# Reading a minibinder interface on a DUF5655 domain

The starting design was a 66-residue helical minibinder against a DUF5655 domain-containing protein from Actinomycetes. All structures and binding effects below were computed rather than measured.

Target: MDARERLTASRTGAAVLRRVRSEVRKLGGAEERATTSQVAFRRRRGFAYLWVPGQYVASDVPVVISLALPTHVRSSRFKEVVQPSVGVWMHHLEVRKVGELDAEFREWLERAYQGAA

Starting binder: MKNMTDKEKANYLKKLLENGANEETIKEGYEILKEISKDSKDKIVWSAVAIFFSYAMALGLSDLIQ

The binder laid its third helix across the target's strands. Binder W46, V49 and F53 gathered around target W51, binder S47 and S54 hydrogen-bonded to target E80 and H92 respectively, and binder M57 rested on target Y49, S66 and M90. On one flank, the binder loop carrying K38 made backbone hydrogen bonds with target A58. On another, the binder's C-terminal tail ran along target T36, S37 and Q38, with binder D63 forming a salt bridge to target R33.

## 1. M57Q

Of the two, the starting design and the M57Q variant, the better predicted binder was the variant. The methionine in helix 3 had only packed against target Y49, S66 and M90. Glutamine kept the Y49 and M90 packing and added hydrogen bonds to target Q38, S66 and the Y49 backbone. This partly polar pocket apparently suited an amide with roughly methionine's reach. The variant became the current lead.

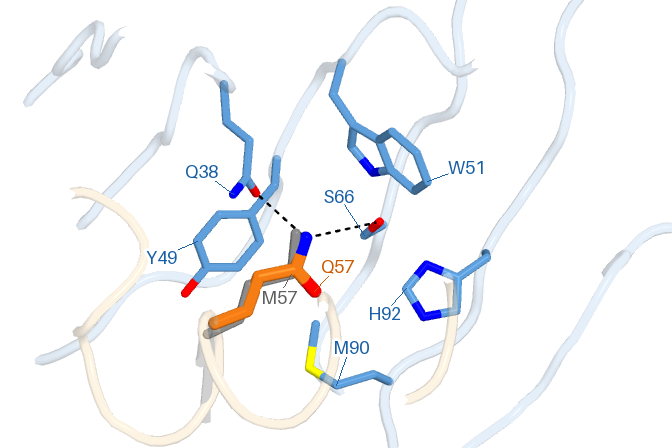
M57Q with target Q38, Y49, S66 and M90, showing the old side chain in gray, the new one in orange and target residues in blue. The close-ups each come from a single predicted structure, whose polar contacts are dashed; the text goes by what most predictions agree on, which may be fewer bonds.

## 2. T25V + I44E + S62D

In this variant, predicted binding was weaker than in the current lead. Binder positions 25 and 44 had no consistent target contact before or after. In the tail, aspartate kept serine's hydrogen bond to target Q38 and gained a salt bridge with target R42, but binder Q57 lost its bond to target S66. The new charge pair did not rescue the combination, and the cost could have come from any of the substitutions.

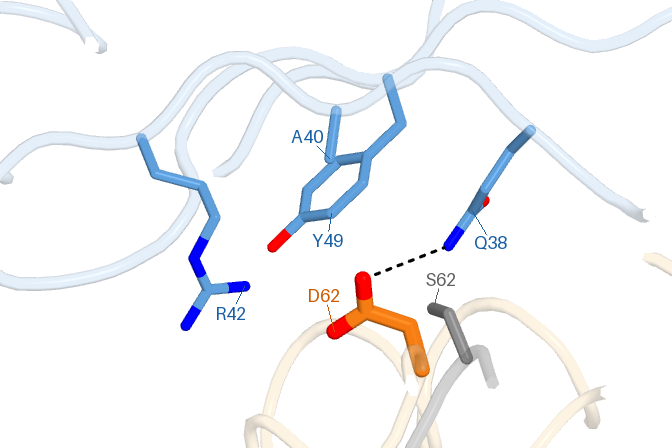
S62D beside target Q38 and R42.

## 3. V49L + A50G + F53A

Next to the current lead, this helix 3 variant was predicted to bind worse. Leucine at 49 extended from target W51 to Y56 and V57, while glycine at 50 gave up alanine's packing on target E80. Alanine at 53 retained target W51 but lost the ring's contacts with Q38 and Y56. Lost aromatic packing was a plausible cause, though glycine also tends to destabilize helices.

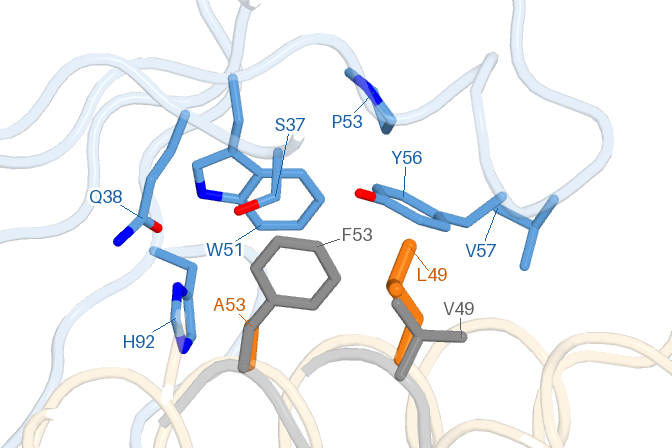
V49L and F53A near target Q38, W51, Y56 and V57.

## 4. L33F + K38E + D63V

With these substitutions, predicted affinity fell far below that of the current lead. Phenylalanine at 33 packed on target Y56, which leucine had only grazed. Glutamate at 38 preserved the backbone bond with target A58 but lost lysine's packing on target Q55, and valine at 63 removed the salt bridge to target R33. Binder S47 also lost its bond to target E80, so the damage was widespread and hard to assign.

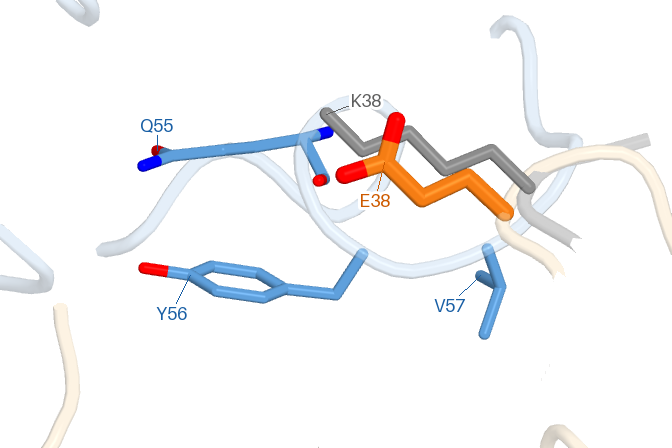
K38E next to target Q55, Y56 and V57.

## 5. F53R + S54V + Q57F

This combination was expected to decrease affinity sharply. The complex could not be placed reliably, so the new contacts were unknown. Chemically, it put a charge where a ring had met target W51 and Y56, removed the hydroxyl that bonded to target H92, and replaced the amide beside target Q38 with a bulky ring. Any of these could have disrupted the middle of the interface.

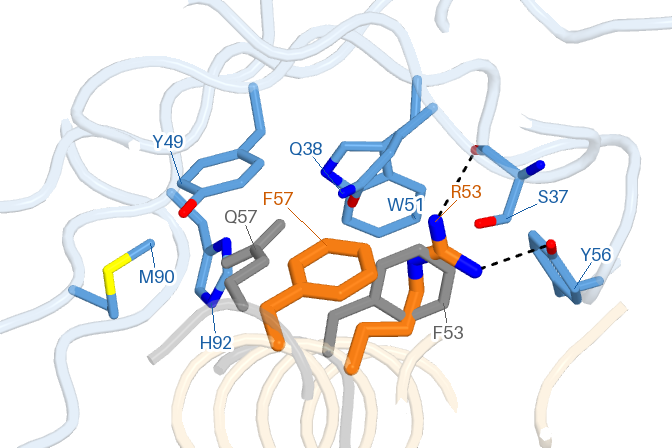
Q57F and F53R with target Q38, Y49, W51 and Y56.

## 6. F53L

Between the current lead and the F53L variant, the predictions favored the lead. Leucine still touched target W51 and Y56 but no longer reached target Q38. Binder Q57 also lost its bond to target S66, and binder W46 left target V57. This single substitution suggested that hydrophobicity alone was insufficient here, and that the broad, flat ring filled the site better.

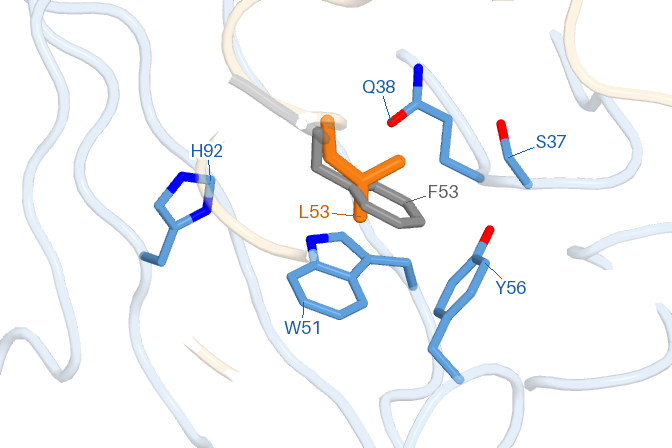
F53L among target Q38, W51 and Y56.

## 7. S62Q

In the S62Q variant, modelled binding was about as strong as in the current lead, which stayed in place. Serine's hydrogen bond to target Q38 gave way to packing on the same residue, and binder I65 lost its bond to the target S37 backbone. Either those bonds were worth little or the packing compensated.

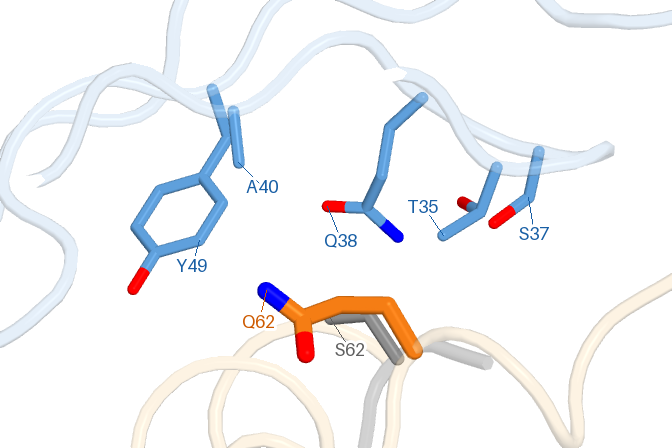
S62Q near target S37 and Q38.

## 8. D39Q + Y55S + Q57N

Compared with the current lead, this variant bound worse in the predictions. Binder position 39 only brushed target A58 with either side chain. Serine at 55 largely gave up tyrosine's packing on target P84. Asparagine at 57, a carbon shorter than glutamine, kept the bond to target Q38 and the Y49 packing, but lost the other bonds and the M90 contact. Reduced reach at either helix position could have explained the result.

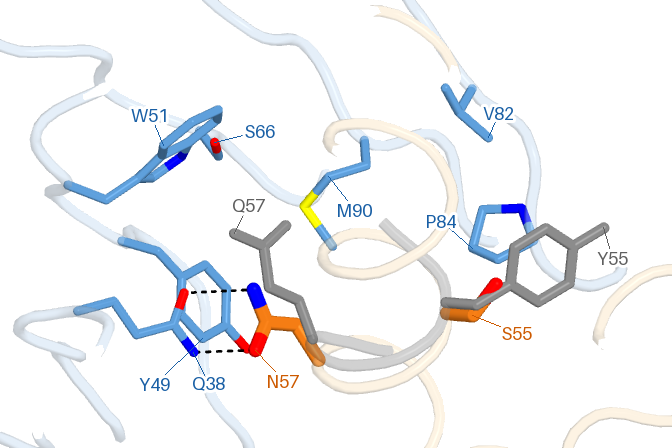
Q57N and Y55S with target Q38, Y49, S66, P84 and M90.

## 9. A58L + I65Y + Q66Y

Relative to the current lead, these substitutions lowered predicted affinity. Leucine at 58 spread from target P84 onto S85 and V88. Tyrosine at 65, however, lost isoleucine's hold on target S37 and Y56, while tyrosine at 66 exchanged bonds with target R6, T36 and Y56 for backbone bonds with T35 and S37. The salt bridge to target R33 also disappeared. The bulkier residues seemed to have rearranged the tail without seating it better.

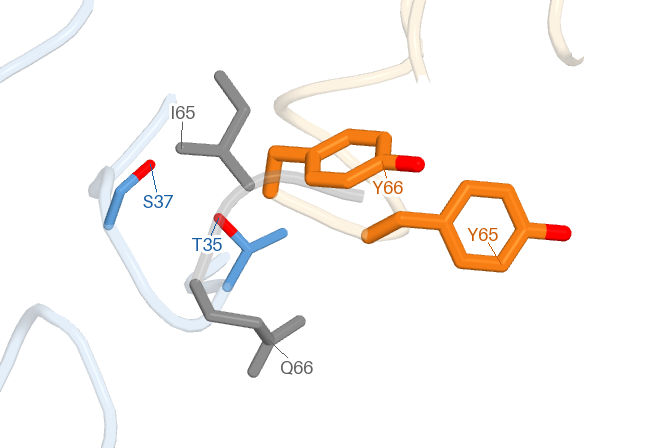
Q66Y and I65Y near target T35 and S37, with the old binder laid onto the new pose.

## 10. D63Q

With D63Q, affinity was expected to stay about where it was, and the current lead was kept. The neutral amide lost the salt bridge to target R33 and packed on target T35 instead, while binder S62 gained a backbone bond with target S37. The charge pair looked dispensable, as often happens where water competes for both partners.

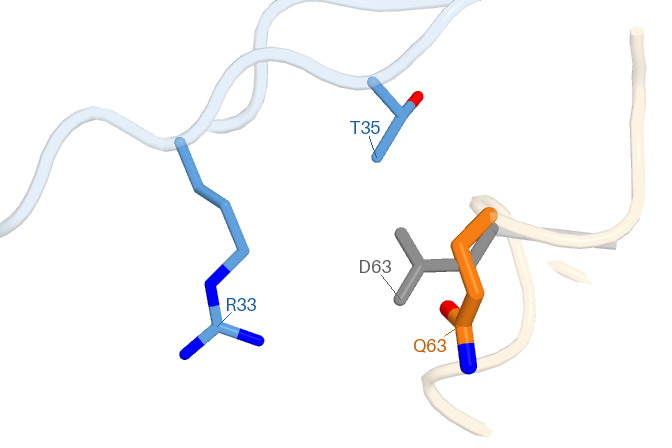
D63Q beside target R33 and T35.

## 11. I65S

Of the current lead and the I65S variant, the lead was the better predicted binder. Serine still packed on target S37 and bonded to its backbone, but lost isoleucine's contact with target Y56. Neighboring binder Q66 shed its bonds to target R6, T36 and Y56. A sizeable aliphatic side chain at 65 probably helped hold the tail down.

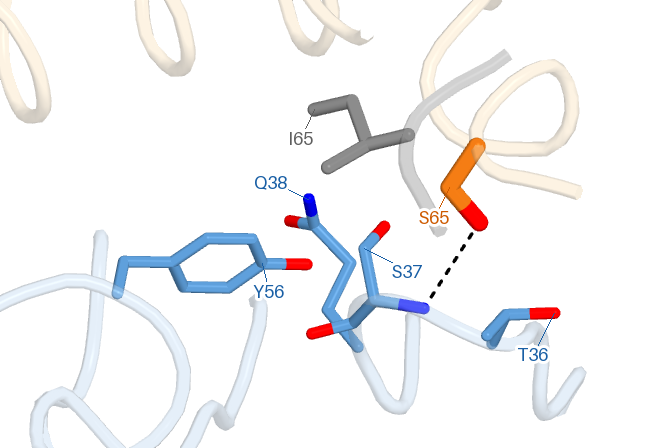
I65S with target T36, S37 and Y56.

## 12. S62P

In the S62P variant, computed binding was weaker than in the current lead. Proline replaced serine's hydrogen bond to target Q38 with packing and made a backbone bond with target S37. Further along, binder Q66 lost hold of target R6 and T36. Since glutamine at 62 had dropped the same Q38 bond harmlessly, proline's restricted backbone was the likelier problem.

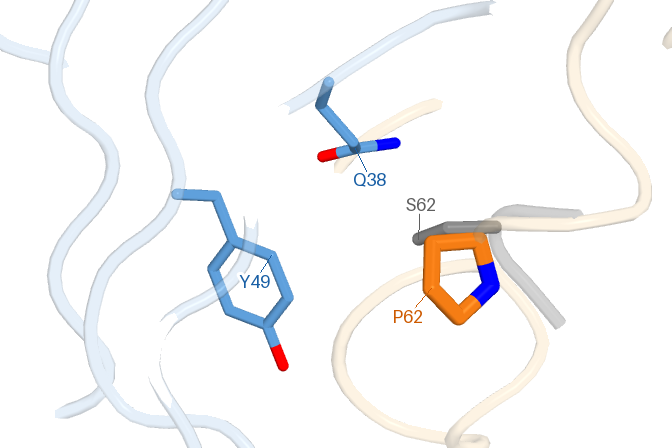
S62P next to target Q38 and Y49.

## 13. Y30S + I51Y + F52L

Next to the current lead, this variant was predicted to bind better. Binder positions 30 and 52 made no lasting target contact in either form, and tyrosine at 51 packed on target V82, as isoleucine had. Elsewhere, binder L33 and V49 gained packing on target Y56 and binder W46 on target H92, while several hydrogen bonds vanished, including that between binder Q57 and target S66.

The helices may have settled differently, but the contacts did not clearly explain the gain, and no substitution could be credited alone. The variant became the current lead, with M57Q retained.

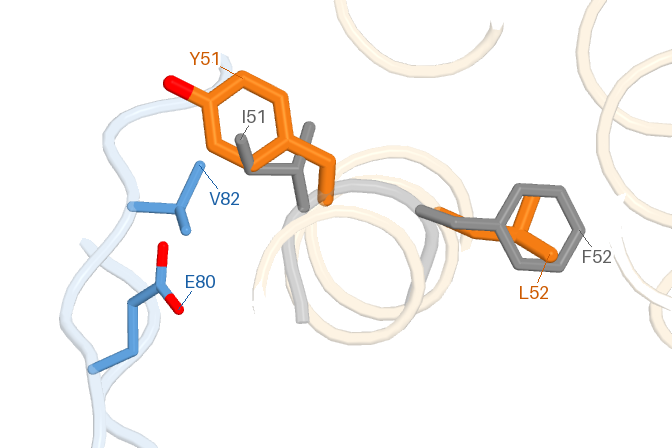
I51Y and F52L with target E80 and V82.

## 14. L33M

Relative to the current lead, L33M neither clearly raised nor lowered predicted affinity, and it was not carried forward. Leucine in helix 2 had packed on target Y56, whereas methionine only skimmed it. That contact had come and gone in earlier designs and appeared to contribute little.

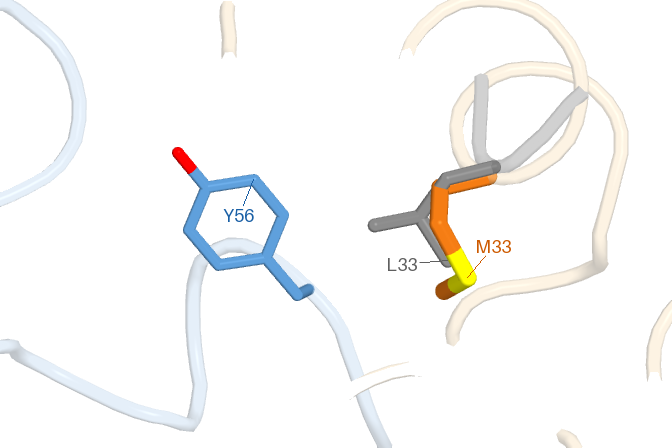
L33M beside target Y56.

## 15. A50G + D63S + Q66I

With these substitutions, affinity was expected to hold roughly steady, leaving the current lead unchanged. Glycine at 50 traded packing on target E80 for a backbone bond with target H92. Serine at 63 lost the salt bridge to target R33, and isoleucine at 66 kept the backbone bond with target Y56. Tolerance of A50G here made F53A a stronger suspect in design 3, although the background differed.

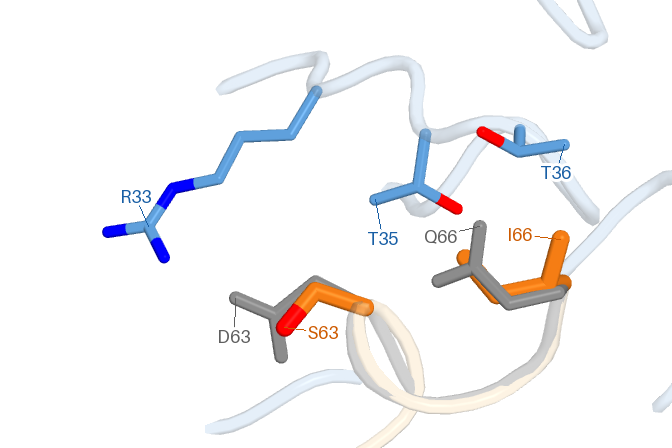
Q66I and D63S near target R33, T35 and T36.

## 16. L33M + S54T + I65M

Of the two, the current lead and this variant, neither was clearly the better predicted binder, so the lead stood. Threonine at 54 kept serine's bond to target H92 and its packing on V82 and M90, and also reached P84. Both methionines lost packing on target Y56, though the one at 65 still rested on target S37. These conservative substitutions seemed tolerable together, but binder Q57 regaining its bond to target S66 brought no net benefit.

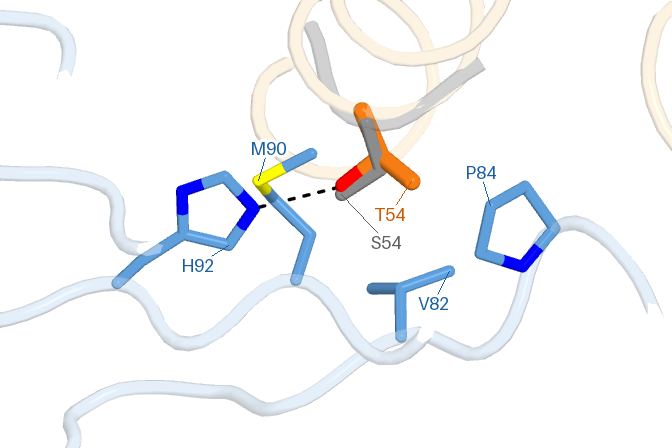
S54T among target V82, P84, M90 and H92.

## 17. D39M + S62N + Q66W

In this variant, predicted binding was about as strong as in the current lead, and the substitutions were not kept. Methionine at 39, like aspartate, hardly met target A58. Asparagine at 62 kept serine's contacts and added packing on target Y49. Tryptophan at 66 retained the backbone bond with target Y56, added another with Q55 and packed on both. Extra contact from the tail evidently did not guarantee a gain.

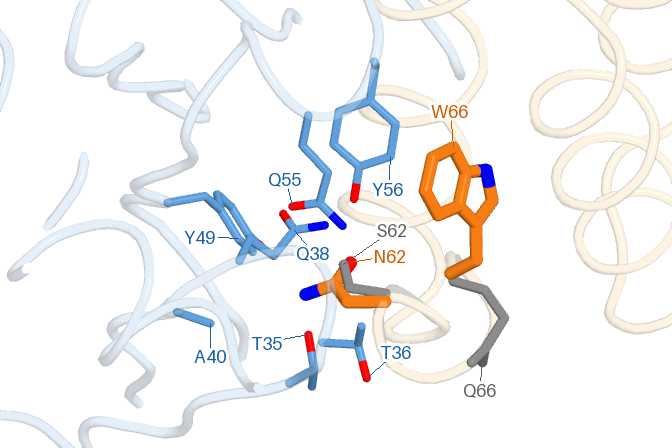
S62N and Q66W with target Q38, Y49, Q55 and Y56.

## What the predictions favored

The best design overall was design 13, carrying Y30S + I51Y + F52L + M57Q. It had a confidently modelled interface and was predicted to bind far better than the start.

Final binder: MKNMTDKEKANYLKKLLENGANEETIKEGSEILKEISKDSKDKIVWSAVAYLFSYAQALGLSDLIQ

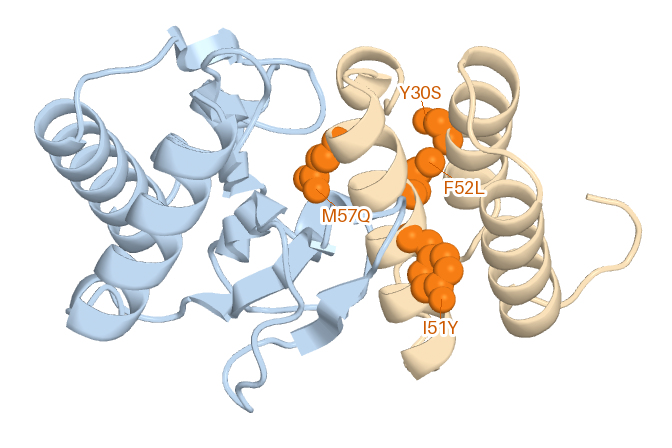
The final complex, with the target in pale blue, the binder in pale orange and side chains that differ from the start as orange spheres.

Binder helix 3 carried the interface. The clearest predicted preferences were glutamine at binder 57, bonding to target Q38 and Y49 while packing on M90, and phenylalanine at binder 53, against target W51 and Y56. The better designs also kept a small hydroxyl side chain at binder 54 for target H92, binder W46 and V49 on target W51, and binder Y55 on target P84, although none of these was tested alone. Y30S + I51Y + F52L was favored only as a set.

In the tail, the predictions favored a sizeable nonaromatic hydrophobe at binder 65, either isoleucine or, in one combination, methionine. Binder positions 62, 63 and 66 were more permissive, and added salt bridges or packing there brought no evident gain. The substitutions to avoid were leucine at 53, serine at 65 and proline at 62, each predicted to weaken binding alone. Alanine or arginine at 53, asparagine or phenylalanine at 57, and glutamate at 38 also warranted caution, though they appeared only in combinations.